Mutating a minibinder against N-acetylmuramoyl-L-alanine amidase

The target was N-acetylmuramoyl-L-alanine amidase, represented by this sequence: MNREIDTLIIHTAATKATADIGAVDIDKWHRARGWLGCGYHFVIRRNGTIESDELGHRCRPLAQAGAHVGDCGPGWNKRSIGICLAGGIDANGKAENNYTPEQWKSLEEVVLSLLERFPSIKTIGGHRDLIRKTGAPPKDCPCFNVKDWFEKEVKPKYPEAAYIQAVKYI

The starting minibinder had this sequence: MEEEVERALRAVLRRYGFSEEDFRREWSERGRRAVLRRIRRVLERHRESPSSLRALRRRLFFVLIMFAGPPARERLRRARRRRQ

Here is the predicted structure of the unmutated complex.
């Protein structure tokens, strides 16, 4: 790893609950924008399937800066890992926390495995939290409160895990 | 629980063509401890809210590959493709 990562950032694909999309779809959309392909390091499909470059999917390799927080200013893509959940809008295109039970299980495992694998990662948050911190144009991504989720649903299950308990928020 | 974790580890290794000896040789000591710790948590979540067997196996594979060194990671990727 030739970049130092200190932050995990959670995103939504901003797709309807009925849209079964993954890394290959995001790769196509991001290439159509003129980017080098999927800007996220991890994608979590509606059925909870975890997709990543290391697993053989069309995701950004961990050694490379992503393309997921360019709106928040220089340096943030380089210092972070981007995790994208399929879903996040209702039938009318409005922000909705509509992630599946399998997606919540997978999100927890992706986050906790990354925290264990990369001790330099001390901070987690959502795209909207970084937007607020940096003054970028507002978005609802990832359509839920990451701090609230981690504090209420994750940390209580692992009281003896110092690296989990010590997590900070954007 | 430790017996269940070891059984799950052996099962996922065997499914993808790795022996216990391969695991000792091809994961670092730190990586092996992380794998066992992560498997325990996957199994705990499964007991709390069961997933399909396929979903459980996918999460166990994810744990295994996340802490593998590059040669073992590539071997796991190839083995996964052949089993789909």
């Amino acid at each position: 790893m030739n970049r130092e990562i200190d932050t995990l950032i959670i995103h939504t694909a901003a797709t309807k609950a009925t849209a079964d999309i993954g890394a290959v779809d995001i790769d196509k959309w991001h290439r159509a924008r003129g980017w080098l392909g999927c800007g996220y390091h991890f994608v979590i499909r509606r059925n909870g399937t975890i997709e990543s470059d290391e697993l053989g999917h069309r995701c950004r390799p961990l050694a490379q800066a992503g393309a997921h927080v360019g709106d928040c200013g220089p340096g943030w893509n380089k210092r972070s890992i981007g995790i994208c959940l399929a879903g996040g809008i209702d039938a009318n295109g409005k922000a909705e926390n509509n992630y599946t039970p399998e997606q919540w299980k997978s999100l927890e495992e992706v986050v906790l495995s990354l925290l264990e694998r990369f001790p330099s990662i001390k901070t987690i948050g959502g795209h909207r939290d970084l937007i607020r911190k940096t003054g970028a144009p507002p978005k609802d991504c990832p359509c839920f409160n990451v701090k609230d989720w981690f504090e209420k649903e994750v940390k209580p299950k692992y009281p003896e895990a110092a690296y989990i308990q010590a997590v900070k928020y954007i | 629980m430790e017996e269940e974790v070891e059984r799950a580890l052996r099962a996922v290794l065997r499914r993808y063509g790795f022996s216990e000896e391969d695991f000792r040789r091809e994961w670092s000591e730190r990586g092996r401890r992380a794998v066992l710790r992560r498997i325990r948590r996957v199994l705990e979540r499964h007991r709390e809210s069961p997933s399909s067997l396929r979903a459980l196996r996918r999460r166990l594979f994810f744990v295994l590959i996340m802490f593998a060194g590059p040669p073992a990671r590539e071997r796991l990727r190839r083995a996964r493709r052949r089993r789909q």

Every structure and binding outcome here was predicted by computer, and none was measured.

The first candidate carried Phe62His, and computed binding went down sharply. In helix 4 of the binder, Phe62 had rested against the target's Phe42, Ile50, Glu109, Val110 and Ser113. With histidine the binder shifted, and the new ring lay against target Leu112, Ser113 and Glu116, hydrogen bonding to the serine. A polar ring probably suited the original, largely hydrophobic patch poorly. The starting design remained the parent sequence.

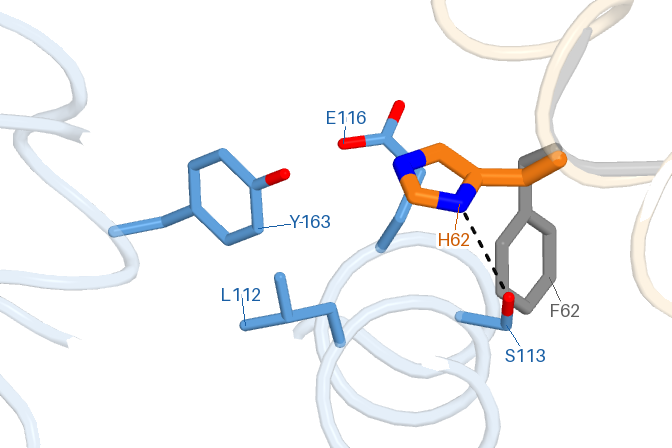
Phe62His with target Leu112, Ser113, Glu116 and Tyr163, the old binder overlaid on the new pose, with the old side chain gray, the new one orange and target residues blue. Dashes in these pictures mark polar contacts in a single prediction; some don't hold up in repeat predictions, and the text doesn't count them.

Ala34Leu+Phe67Met was expected to hurt, and was set aside. Leucine at binder position 34 touched target Glu116, just as alanine had. At position 67, phenylalanine had covered the target's Ser113, Glu116 and Arg117, whereas methionine reached only Ser113. That lost coverage was a plausible cause, though neither mutation was tried alone.

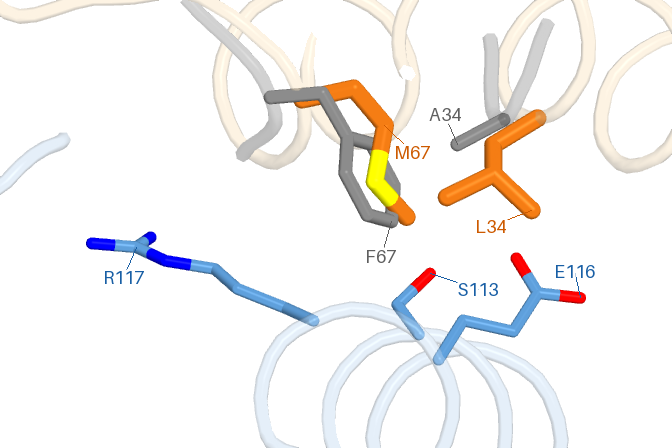
Ala34Leu+Phe67Met with target Ser113, Glu116 and Arg117.

With Ala55Ile+Arg58Asn, computed binding went up. Binder Ala55 had only grazed target Glu102, while the larger isoleucine settled against target Asn47 and Thr49. Binder Arg58 had hydrogen bonded to Thr49; asparagine instead nestled against the target's Thr49 and Ile50 and hydrogen bonded to the Ile50 backbone. A short amide can pair well with an exposed strand backbone. Binder Arg77 also gained a salt bridge and a backbone hydrogen bond with target Asp53. The credit could not be divided between the mutations, and both entered the parent sequence.

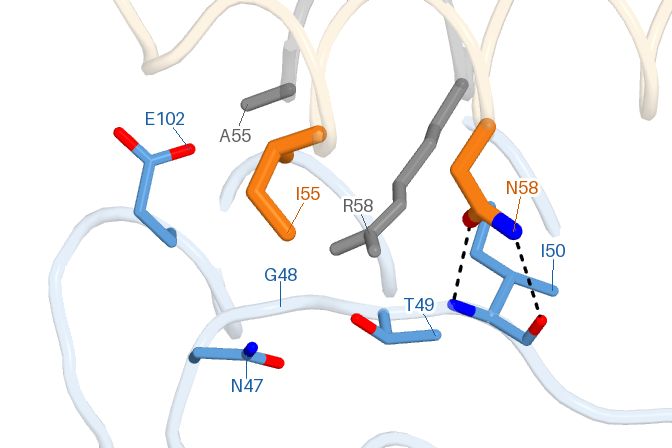
Ala55Ile+Arg58Asn with target Asn47, Gly48, Thr49, Ile50 and Glu102.

Asn58Tyr sent computed binding far down. The asparagine's hold on target Thr49 and Ile50 disappeared, and tyrosine merely brushed target Tyr158. Binder Arg38, Ile55 and Arg59 lost contacts too, suggesting that the bulky ring could not fit beside the strand without disturbing the wider interface. The parent sequence kept its asparagine.

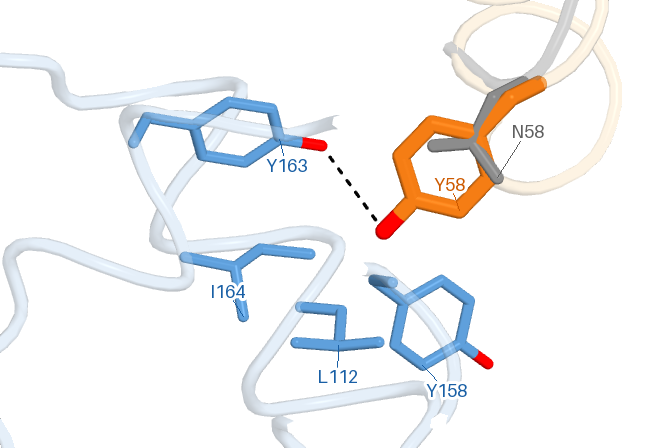
Asn58Tyr with target Leu112, Tyr158, Tyr163 and Ile164, the old binder overlaid on the new pose.

The next mutation, Arg80Ala in binder helix 5, was expected to help. Arginine had made only glancing contact with target Leu55 and His57, whereas alanine sat against Leu55. Elsewhere, binder Arg81 met target Gly56, binder Met66 leaned on target Arg117, and binder Arg41 formed a salt bridge with target Glu160. A small nonpolar side chain may have let the helix settle closer. This candidate became the parent sequence.

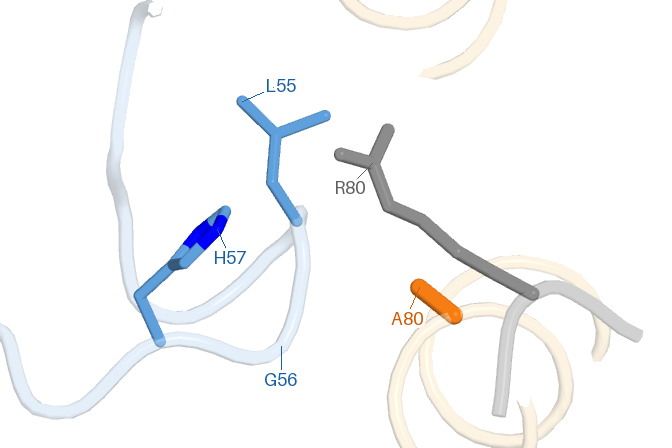
Arg80Ala with target Leu55, Gly56 and His57.

Pro50Ala left computed binding about where it was. In the binder loop between helices 3 and 4, either residue only skimmed target Glu102 and Lys105, so there was apparently little to gain or lose. The mutation was not kept.

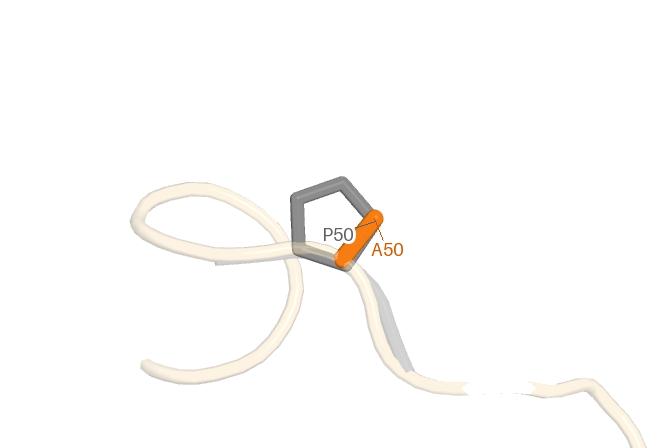
Pro50Ala, with no target residue near enough to be drawn.

Arg37Met was expected neither to help nor to hurt, and the parent sequence stood. In binder helix 3, a salt bridge to target Glu116 gave way to simple contact with the same residue. That bridge seemed dispensable, perhaps because binder Arg38 also paired with Glu116.

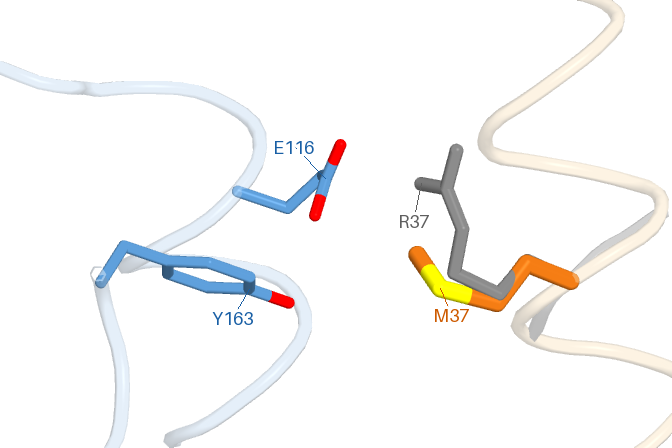
Arg37Met with target Glu116 and Tyr163.

For Ser51Gln+Asn58Ile, computed binding fell steeply. Binder Ser51 had hydrogen bonded to target Glu102 and Lys105, but glutamine simply lay against Glu102. Isoleucine at position 58 still touched target Thr49 but, having no polar side-chain group, lost the hydrogen bond to the target's Ile50 backbone. Binder Arg41, Val42 and Ile55 also gave up contacts. The missing hydrogen bonds probably mattered, although either mutation could have been responsible, and both were dropped.

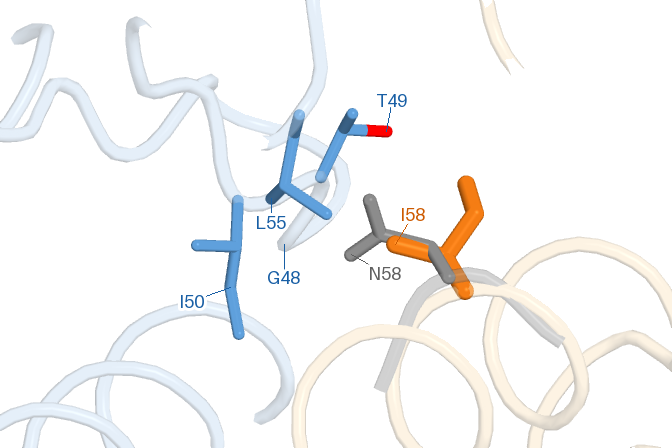
Asn58Ile with target Gly48, Thr49, Ile50 and Leu55.

Arg41Leu+Ile65Thr made little difference to computed binding. Leucine stayed against target Tyr158 but could not keep the salt bridge to target Glu160. Threonine retained isoleucine's contact with target Glu54 and added the neighbouring Leu55. Meanwhile binder Met66 reached target Phe42, and binder Arg45 let go of target Lys105 and Glu108. These changes may have cancelled or simply been minor, and the candidate was not adopted.

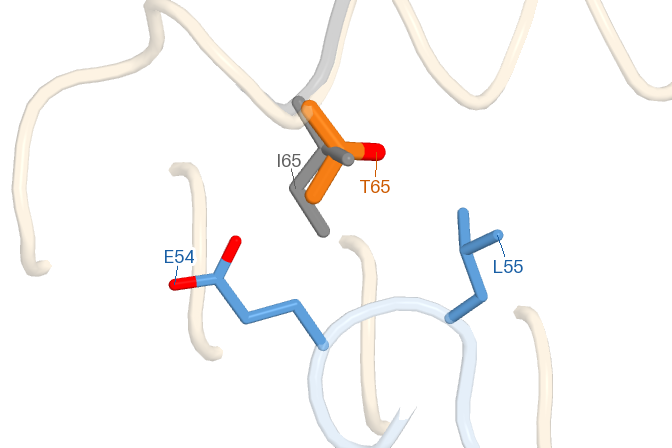
Ile65Thr with target Glu54 and Leu55.

With Ile65Ala, computed binding held steady. Isoleucine had leaned on target Glu54, while alanine scarcely reached either it or Leu55. Binder Met66 and Arg81 gained contacts as Arg41 and Arg45 lost some. Position 65 appeared not to need bulk, but trimming it offered no advantage, so isoleucine stayed.

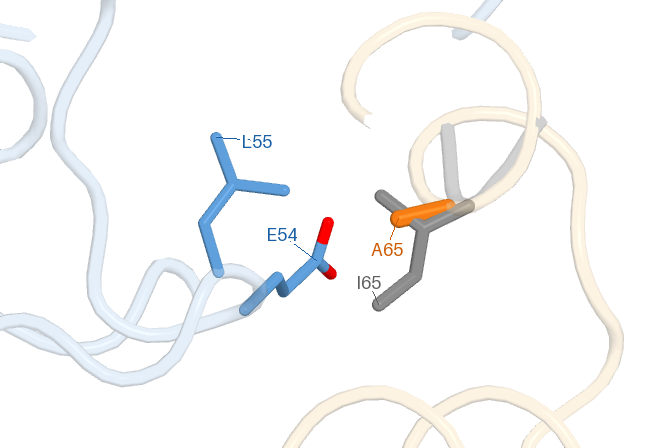
Ile65Ala with target Glu54 and Leu55.

Asn58Arg, which restored the starting residue, was expected to hurt badly. The binder took a different pose, trading asparagine's contacts with target Thr49 and Ile50 for an arginine salt bridge to target Glu116 and a hydrogen bond to target Tyr163. Arginine had fitted beside Thr49 in the starting design, so size alone was no explanation. It may have been harder to accommodate once binder Ile55 and Ala80 were present. Asparagine was retained.

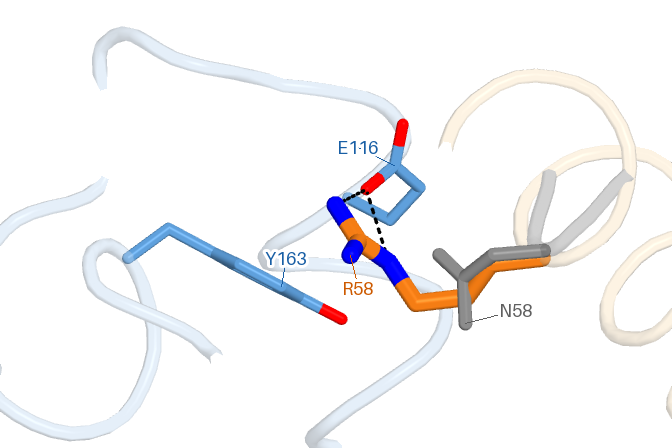
Asn58Arg with target Glu116 and Tyr163, the old binder overlaid on the new pose.

Phe62Met produced no real change in computed binding. Methionine preserved the ring's contacts with target Ile50, Leu55, Glu109, Val110 and Ser113, and binder Met66 took over the contact with target Phe42. Set beside the histidine result, this suggested that hydrophobic character mattered more here than a ring did. The parent sequence kept phenylalanine.

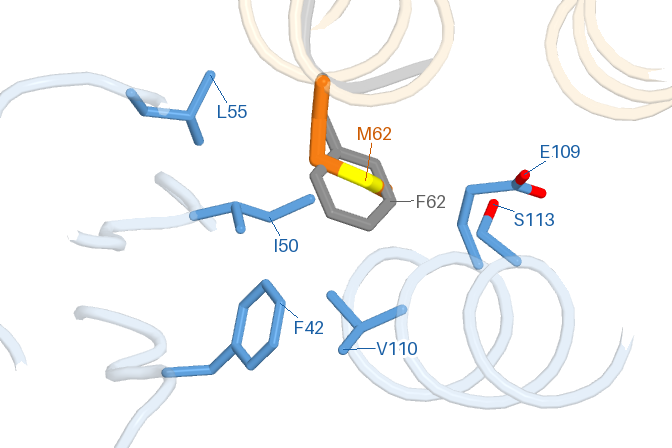
Phe62Met with target Phe42, Ile50, Leu55, Glu109, Val110 and Ser113.

The candidate with Ser49Glu was predicted to bind much like the parent sequence, and was not taken forward. Both residues at this binder loop position made a backbone hydrogen bond to target Lys105, which probably explained the tolerance. The added negative charge formed no salt bridge with that lysine.

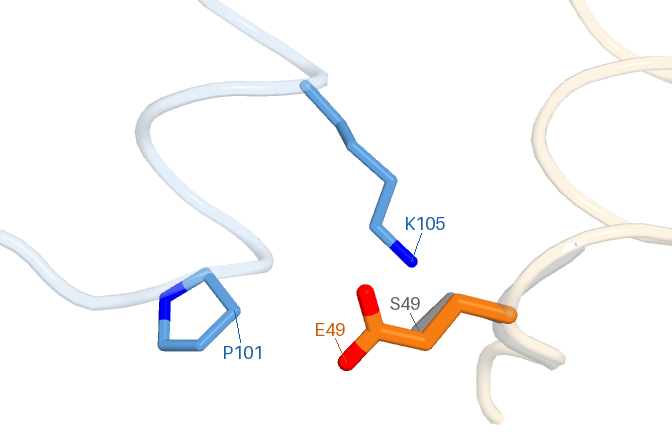
Ser49Glu with target Pro101 and Lys105.

After Arg81Asn, computed binding stayed level. Arginine in binder helix 5 had rested on target Gly56, which the shorter asparagine hardly reached. That contact seemed to contribute little, and the parent sequence was unchanged.

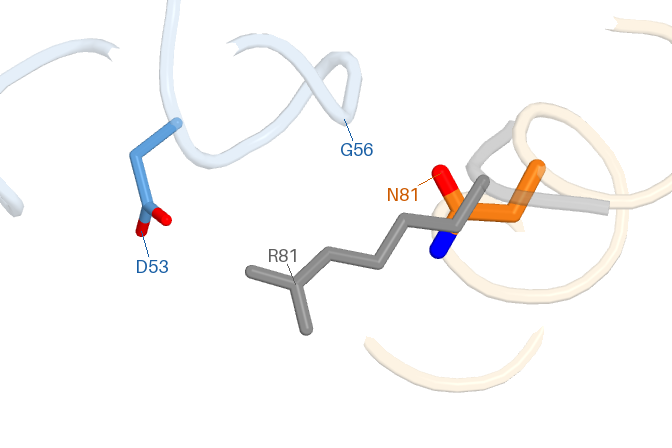
Arg81Asn with target Asp53 and Gly56.

Met66Ala was expected to have little effect. Alanine kept the backbone hydrogen bond to target Arg117 but lost methionine's packing against target Ser113, Leu114 and Arg117. The bridge from binder Arg41 to target Glu160 went as well. The contacts did not explain why these losses cost so little. Methionine remained in place.

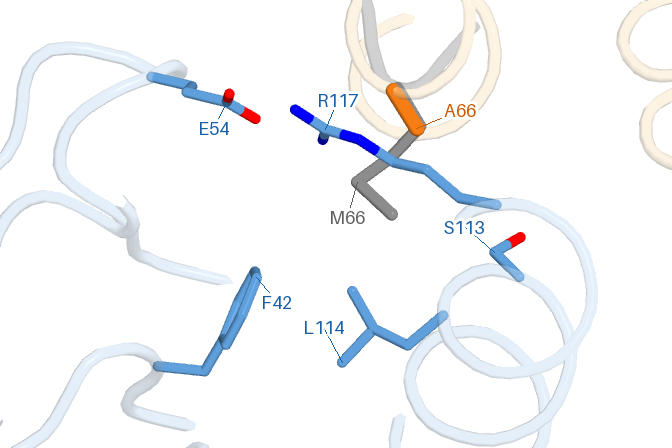
Met66Ala with target Phe42, Glu54, Ser113, Leu114 and Arg117.

Arg24Glu+Met66Ala left computed binding essentially unchanged and was not kept. Position 24, in binder helix 2, made no lasting contact with the target with either charge. Binder Ala66 again held only the backbone hydrogen bond to target Arg117, supporting the idea that the long side chain was optional.

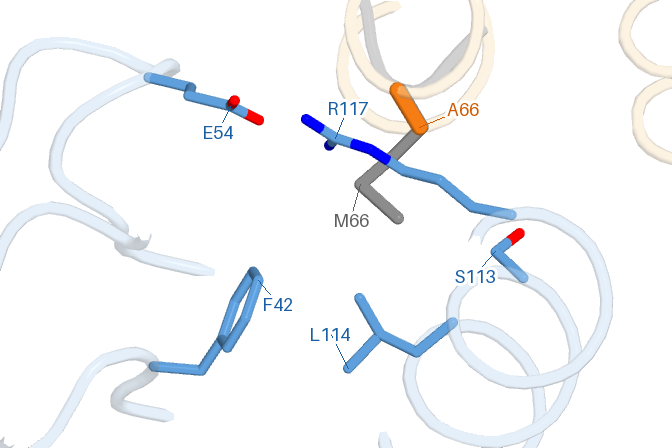
Met66Ala in the paired candidate, with target Phe42, Glu54, Ser113, Leu114 and Arg117.

The best design overall carried Ala55Ile+Arg58Asn+Arg80Ala. Its computed binding was better than that of the starting design, and its interface was predicted with confidence.

Its sequence was: MEEEVERALRAVLRRYGFSEEDFRREWSERGRRAVLRRIRRVLERHRESPSSLRILRNRLFFVLIMFAGPPARERLRRAARRRQ

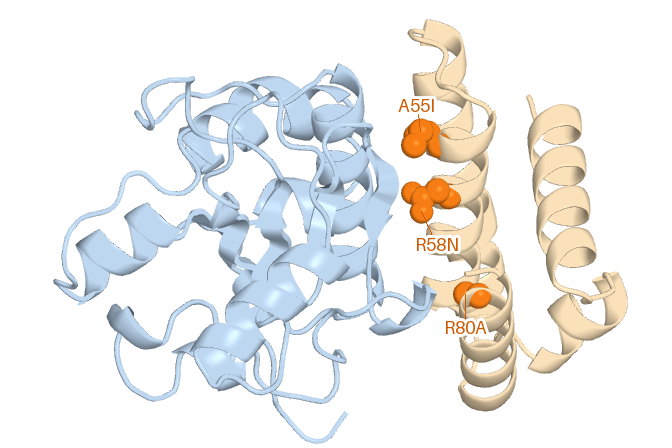
The whole final complex, with the target pale blue, the binder pale orange and the side chains from Ala55Ile+Arg58Asn+Arg80Ala as orange spheres.

Taken together, the predictions favored a binder anchored by helix 4. Position 62 called for a sizeable hydrophobic side chain, phenylalanine or methionine, on the patch around target Ile50 and Val110. Position 58 did best with asparagine bonded to the target's Ile50 backbone, accompanied by binder Ile55 against target Asn47 and Thr49. In helix 5, alanine was preferred to arginine at position 80, facing target Leu55. Binder Phe67 and Ser51 looked worth keeping, though that evidence came only from paired mutations.

Around this core, binder Arg38, Arg45 and Arg59 met the target's acidic helix at Glu102, Glu108, Glu109 and Glu116, while binder Arg73 and Arg77 paired with target Glu54 and Asp53. None of these arginines was mutated, so their importance remained an inference. Binder positions 24, 37, 41, 49, 50, 65, 66 and 81 tolerated the replacements tried. What the predictions argued against most strongly was a polar histidine at position 62, or giving up the asparagine at 58 for tyrosine, arginine or, less certainly, isoleucine.